Side-chain swaps in a minibinder against an archaeal Roadblock/LAMTOR2 protein

The target was an archaeal protein containing a Roadblock/LAMTOR2 domain. Its binding site combined a largely hydrophobic helical surface, the edge of a beta strand and the neighboring loops.

Target sequence: MSKDKLLALTQILENMNKKGGFSASVISGEDGLVVAEASSSGNKQVIAAMASLAHSTAMRVKDQIGLGDLEQVTIETSDGIIVFKSVEIPKRKFILAAILPISAKRRFADAASVLLFKDRRYERIVDDAVEEVKEIFKE

Starting minibinder, 77 residues: IERMFRLFERFVAKLEQVEREGIPEEDLPKTGPPATEDSVIVKVTFPPKNPSDPDARDIVTFWFDANTNELSFTRKN

Predicted starting complex, target first:
């Protein structure tokens, strides 16, 4: 991986976080190895491990149900939302993870209803970042 | 973030159990937003089979309650 590509990936993640209000983001391989991160504050390995587990779990669901290739996994808890996107590039697959905190104080938060079912703007912002990553590796 | 990972690991373990037991999903619990701190919603999205109809994505949604260790499942397309 060239240093120029690593810097570009980091910049993509930083811009994505700013646009979407994501608290952290990570690009990793299927094996859980971190490729790039932004604002993960020492959590990058945990996020990458979740990405690997989410990807393998989704592949089992795919096989059981007979659906096509995996596009996205979203995990929602009272702590926030993590979106995992599969990024297919020549000879490689990355998983891009983005974390959206719903609320640090849960006074009025409803993890399932805050922007998740109705607007999905954060998913479009992540999708745009995925396309930027693909452009870096486009041959 | 570690708490989210632990909850997700509980979900994966339950999903693996359900897969081994072959539990039918005909009795879908009514889906709803998580009501507790120990609820997890996992959505798995697959690309549309017909590229000319991008709204035809398959979405599989799991609702998991770590307190009751209950898993429910819906599928939308």
């Amino acid at each position: 991986m060239s240093k120029d590509k690593l810097l570009a990936l980091t910049q993509i993640l930083e811009n994505m976080n700013k646009k979407g209000g994501f608290s952290a983001s990570v690009i990793s391989g299927e094996d859980g190895l971190v490729v790039a991160e932004a604002s993960s504050s020492g959590n990058k390995q945990v996020i990458a491990a979740m990405a690997s587990l989410a990807h393998s779990t989704a592949m089992r669901v795919k096989d059981q149900i007979g659906l096509g290739d995996l596009e996205q996994v979203t995990i929602e808890t009272s702590d926030g939302i993590i979106v995992f996107k599969s990024v297919e590039i020549p000879k490689r697959k990355f998983i891009l993870a983005a974390i959206l905190p719903i609320s640090a104080k849960r006074r009025f938060a409803d993890a399932a209803s805050v922007l998740l079912f109705k607007d999905r703007r954060y998913e479009r912002i992540v999708d745009d970042a995925v396309e930027e990553v693909k452009e870096i590796f486009k041959e | 973030i570690e708490r989210m990972f632990r909850l997700f690991e509980r979900f994966v373990a339950k999903l693996e159990q359900v897969e081994r037991e072959g539990i039918p999903e005909e009795d879908l619990p009514k889906t709803g937003p998580p009501a507790t701190e120990d609820s997890v919603i996992v959505k798995v999205t697959f690309p549309p089979k017909n590229p000319s109809d991008p709204d035809a994505r398959d979405i599989v949604t799991f609702w998991f309650d770590a307190n009751t260790n209950e898993l429910s499942f819906t599928r939308k397309n």

The binder's first helix laid F5 and F8 against the surface around target M50, while its first strand paired with the target backbone between E71 and E76. Each step was compared with the working design, the best variant up to that point. All structures and binding changes were computed rather than measured, reflecting how a structure prediction model judged each variant's interface.

Step 1. P to V at position 33, in a binder loop, left predicted binding about the same. Neither side chain made a steady contact with the target. Nearby, binder A35 reached target T77 and binder E37 let go of target S78, with no apparent net benefit. The starting sequence remained the working design.

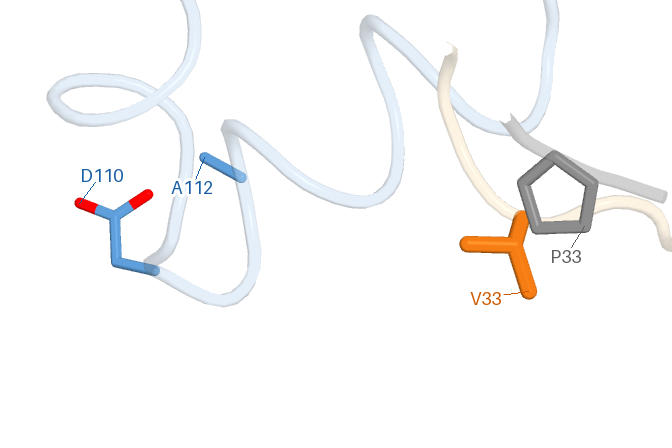
P to V at position 33, with the old side chain gray, the new one orange and target residues D110 and A112 blue. The close-ups each come from a single predicted structure, whose polar contacts are dashed; some don't hold up in repeat predictions, and the text doesn't count them.

Step 2. P to F at position 48, in the first strand, gave a predicted gain. Proline had no steady partner, whereas phenylalanine settled against target V61, K62, L67 and L70, a mostly nonpolar pocket that plausibly suited a large ring. The pose also shifted: binder K43 took up the backbone hydrogen bond to target E76 initially made by binder I41, suggesting that the strand had slid by two residues. The swap was kept.

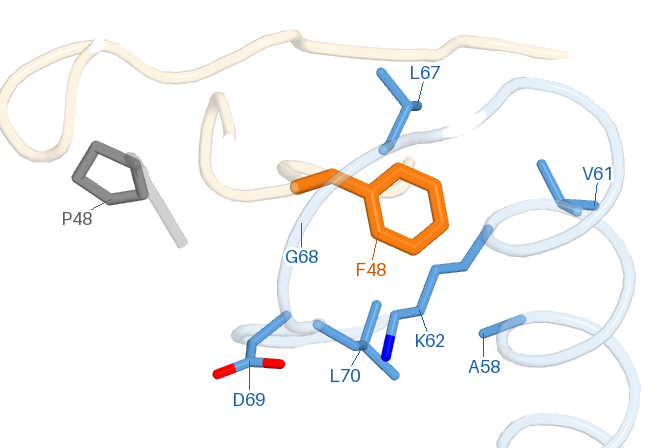
P to F at position 48, with the old binder laid onto the new pose, beside target A58, V61, K62 and L67 through L70.

Step 3. P to K at position 47, next door on the strand, was predicted to stabilize the complex. Proline had rested against target Q72, while lysine formed backbone hydrogen bonds with target E71 and Q72. Proline lacks a backbone NH, so the likely benefit was better strand pairing rather than the added charge. K47 joined the working design.

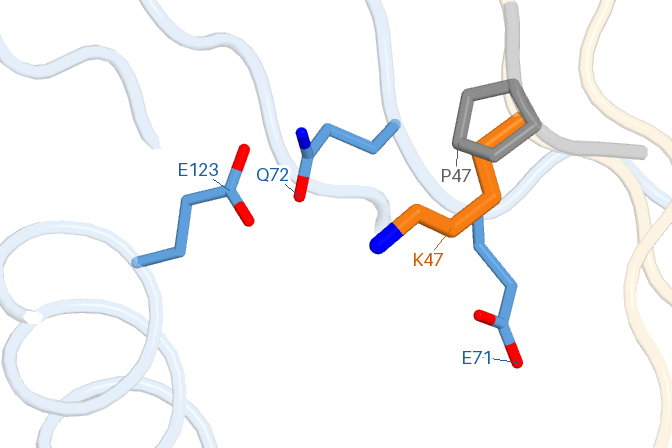
P to K at position 47, shown with target E71, Q72 and E123.

Step 4. E to Q at position 9, in the first helix, made no appreciable difference to predicted binding. Both side chains only grazed target L53, so removing the charge altered little at the interface. The working design kept E9.

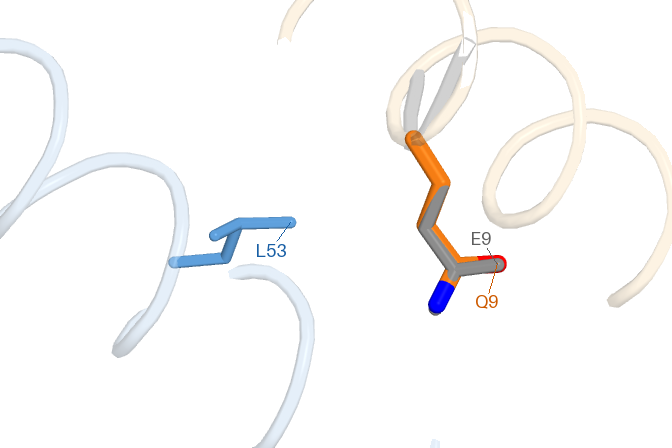
E to Q at position 9, beside target L53.

Step 5. F to N at position 48 left the design about as likely to bind, by the model. Phenylalanine had occupied the pocket around target V61, L67 and L70, and asparagine made no steady contact. However, the pose shifted and contacts from the start returned, including binder I41 with target E76 and binder V40 with target T77. Falling back to the earlier strand alignment may have compensated for the missing ring. F48 stayed.

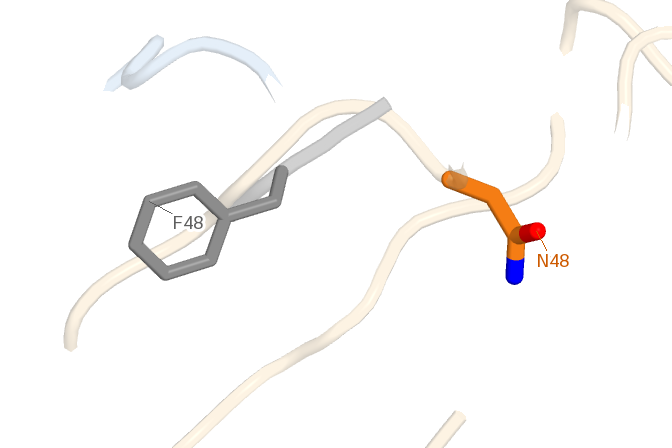
F to N at position 48, with the old binder laid onto the new pose and no target residue close enough to draw.

Step 6. E to G at position 19, in the first helix, weakened predicted binding. Glutamate had formed a salt bridge with target R60 and leaned on target Q64; glycine retained only a faint contact with the latter. Losing the charge pair was a likely cause, and glycine's flexibility may also have loosened the helix. The swap was dropped.

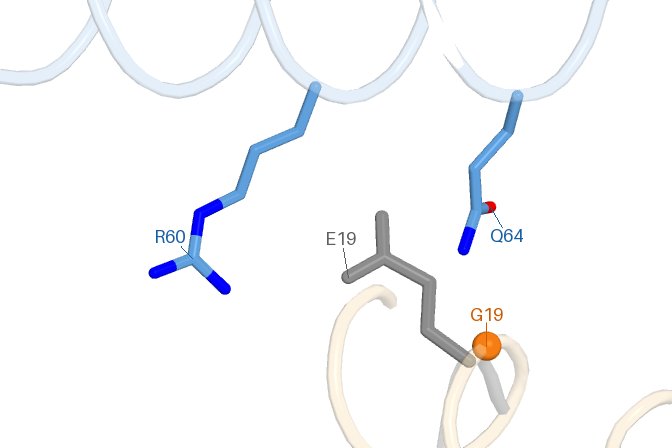
E to G at position 19, shown with target R60 and Q64.

Step 7. T to I at position 45, in the first strand, was neutral in the prediction. The backbone hydrogen bond to target T74 persisted, and isoleucine added side-chain contact with that residue. The extra nonpolar surface apparently contributed little, and T45 was retained.

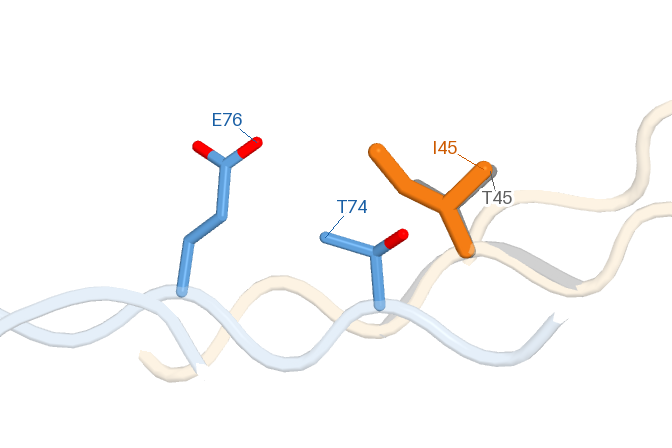
T to I at position 45, beside target T74 and E76.

Step 8. R to Y at position 3, in the first helix, together with V to H at position 42, in the first strand, produced a large predicted loss. Tyrosine still touched target D79 but could not replace arginine's salt bridge. Histidine still met target T77, with a bulkier, more polar group than valine, while binder I1, M4 and L7 lost contacts with target I82, I81 and T77, respectively. The missing charge, crowding or both could have been responsible, since neither swap was tried alone. Both were discarded.

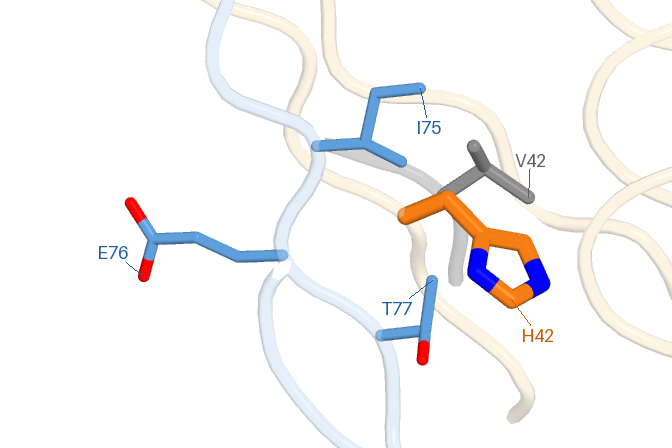
V to H at position 42, shown with target I75, E76 and T77.

Step 9. V to L at position 44, in the first strand, was predicted to impair binding. Valine had only brushed target V73, T74 and I75, and leucine made fuller contact with I75, so the contacts did not explain the loss. Possibly the compact, beta-branched valine suited the paired strand better. V44 remained.

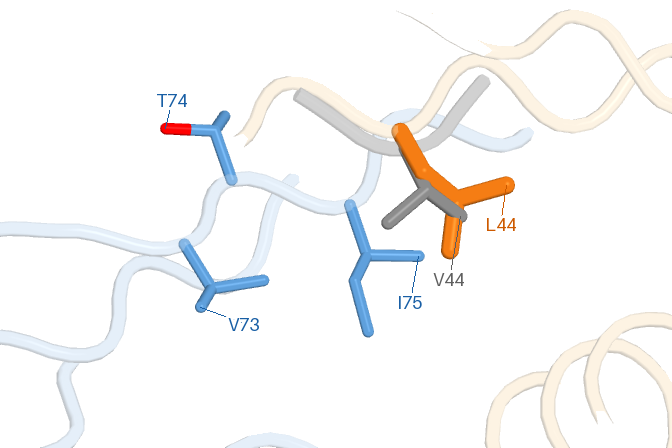
V to L at position 44, beside target V73, T74 and I75.

Step 10. F to I at position 48 made the design less likely to bind, by the model. Isoleucine stayed against target K62, L67, G68 and L70 but lacked the ring's contacts with target A58, V61 and D69. Unlike asparagine, it brought no shift in pose, so it may have left the pocket underfilled with nothing to compensate. The working design kept F48.

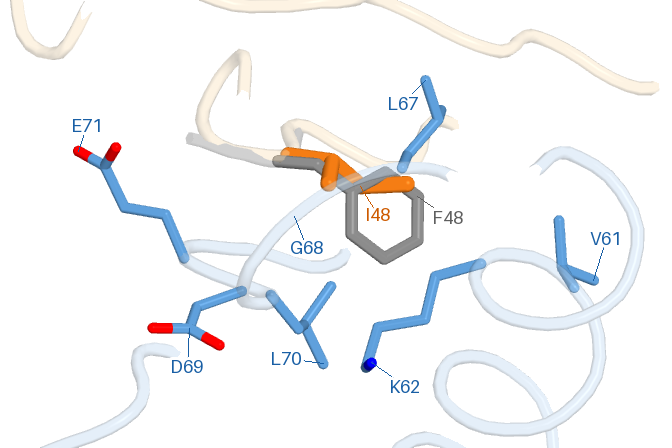
F to I at position 48, shown with target V61, K62 and L67 through E71.

Step 11. F to M at position 73, in the third strand, had little effect on predicted binding. Phenylalanine had rested on target I65, which methionine scarcely reached. That contact therefore seemed to carry little weight. The swap was not adopted.

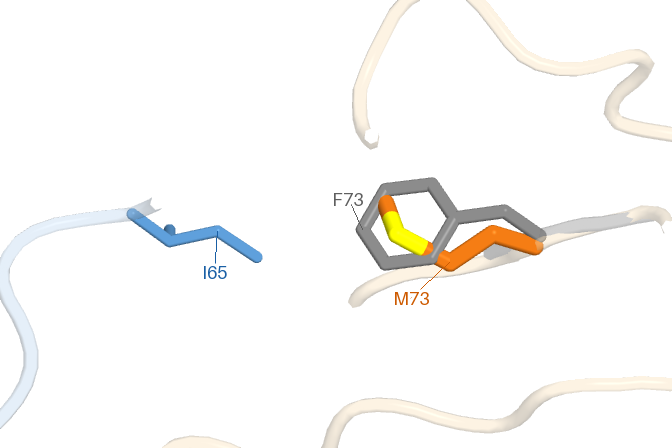
F to M at position 73, beside target I65.

Step 12. With M to L at position 4, in the first helix, predicted binding held steady. Methionine had lain along target D79 through I82, while leucine met target M50, G80 and I82. The spot appeared to accept either hydrophobic shape, and M4 stayed.

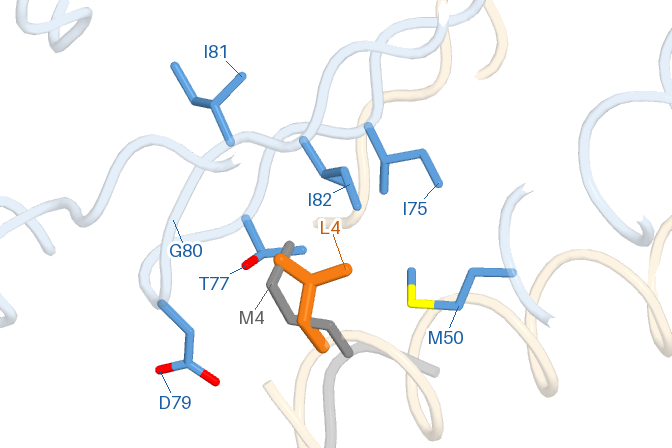
M to L at position 4, shown with target M50, I75, T77 and D79 through I82.

Step 13. E to L at position 25, in a loop, combined with K to E at position 43, in the first strand, strengthened predicted binding. Position 25 traded contact with target I65 for target Q64. Position 43 kept its backbone bond to target E76, but where lysine had sat near the positive target R120, glutamate sat near the negative E76. A less polar loop contact or relief of repulsion from the arginine might have helped, though a new like-charge pair appeared and neither swap was isolated. Both were carried forward.

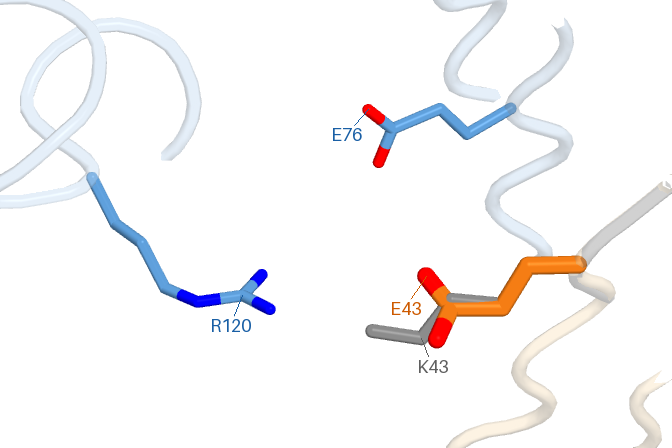
K to E at position 43, shown with target E76 and R120.

Step 14. T to Q at position 45 brought neither a predicted gain nor a loss. The longer polar residue preserved the backbone hydrogen bond to target T74, an interaction that did not involve the side chain. The working design was unchanged.

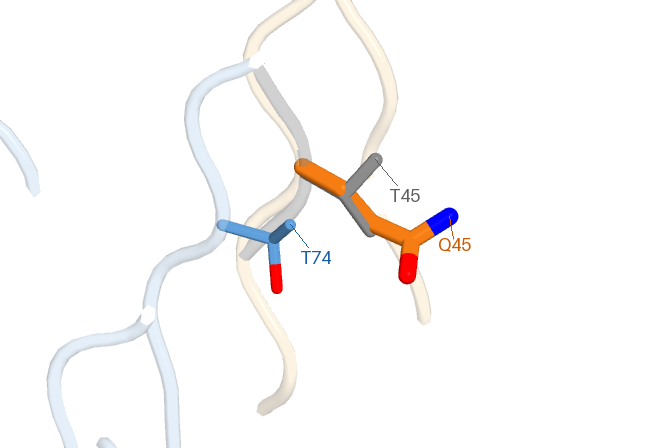
T to Q at position 45, beside target T74.

Step 15. E to Q at position 9, now in the design carrying L25 and E43, again left predicted binding level. Either residue made only glancing contact with target L53, consistent with a position on the fringe of the site. E9 was retained.

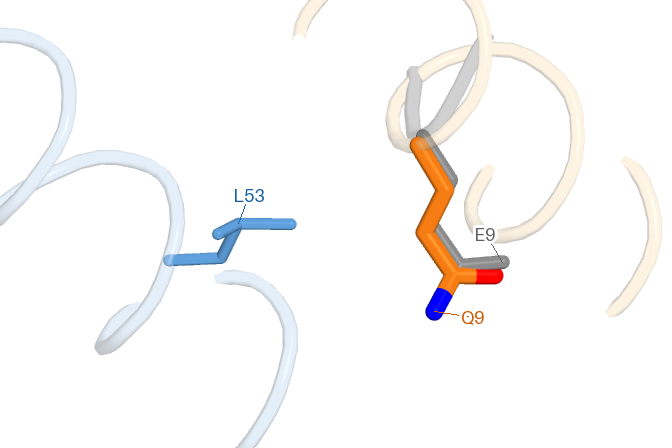
E to Q at position 9, shown with target L53.

Step 16. T to R at position 45 left the complex about as stable in the model. Arginine maintained the backbone bond to target T74 and, like isoleucine, added side-chain contact there. Nonpolar, polar and positive residues had all fared alike, suggesting that this position contributed mainly its backbone. T45 stayed.

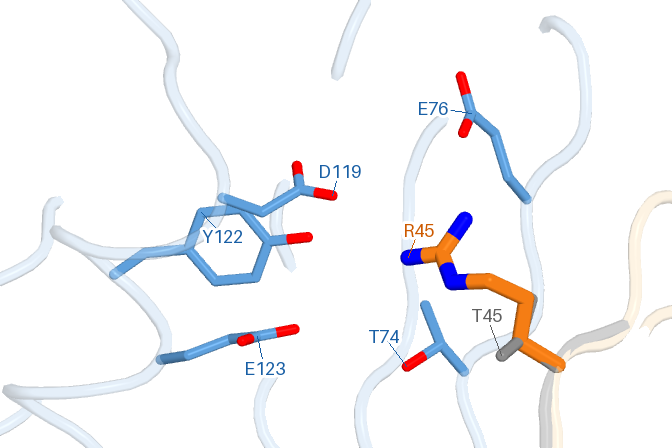
T to R at position 45, shown with target T74, E76, D119, Y122 and E123.

The best design overall was the working design from step 13, which carried L25, E43, K47 and F48. Its predicted binding was far stronger than that of the start, and its interface was modelled with confidence.

Final sequence: IERMFRLFERFVAKLEQVEREGIPLEDLPKTGPPATEDSVIVEVTFKFKNPSDPDARDIVTFWFDANTNELSFTRKN

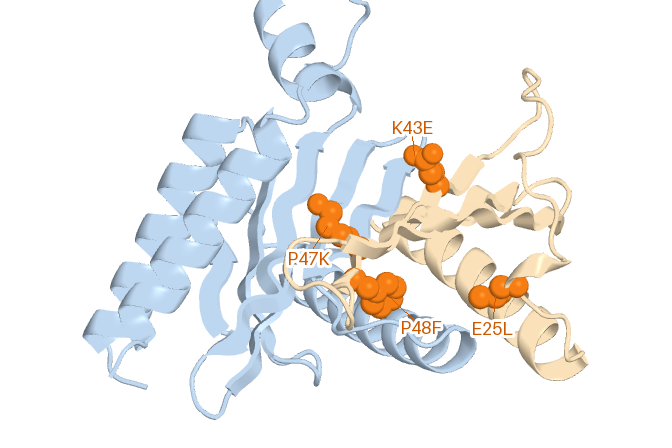
The whole final complex, with the target pale blue, the binder pale orange and the side chains that differ from the start as orange spheres.

Against this target, the predictions favored a binder strand paired along the target's edge through the backbones of binder positions 43, 45, 47 and 49. Position 45 tolerated varied side chains, while position 47 did better with lysine than proline, probably for its free backbone NH. In that alignment, binder position 48 favored a large aromatic ring in the pocket around target L67 and L70. Isoleucine did worse, and asparagine kept pace only in a different pose. Binder position 44 favored valine over leucine, and L25 and E43 were favored as a pair.

On the helical side, the best model placed the hydrophobic binder residues I1, M4, F5 and F8 against the target, with leucine also acceptable at position 4. Charge pairs flanked them, binder R3 with target D79 and binder E16 and E19 with target R60. The predictions favored keeping that arrangement and avoiding glycine at position 19 or the combination of tyrosine at position 3 and histidine at position 42.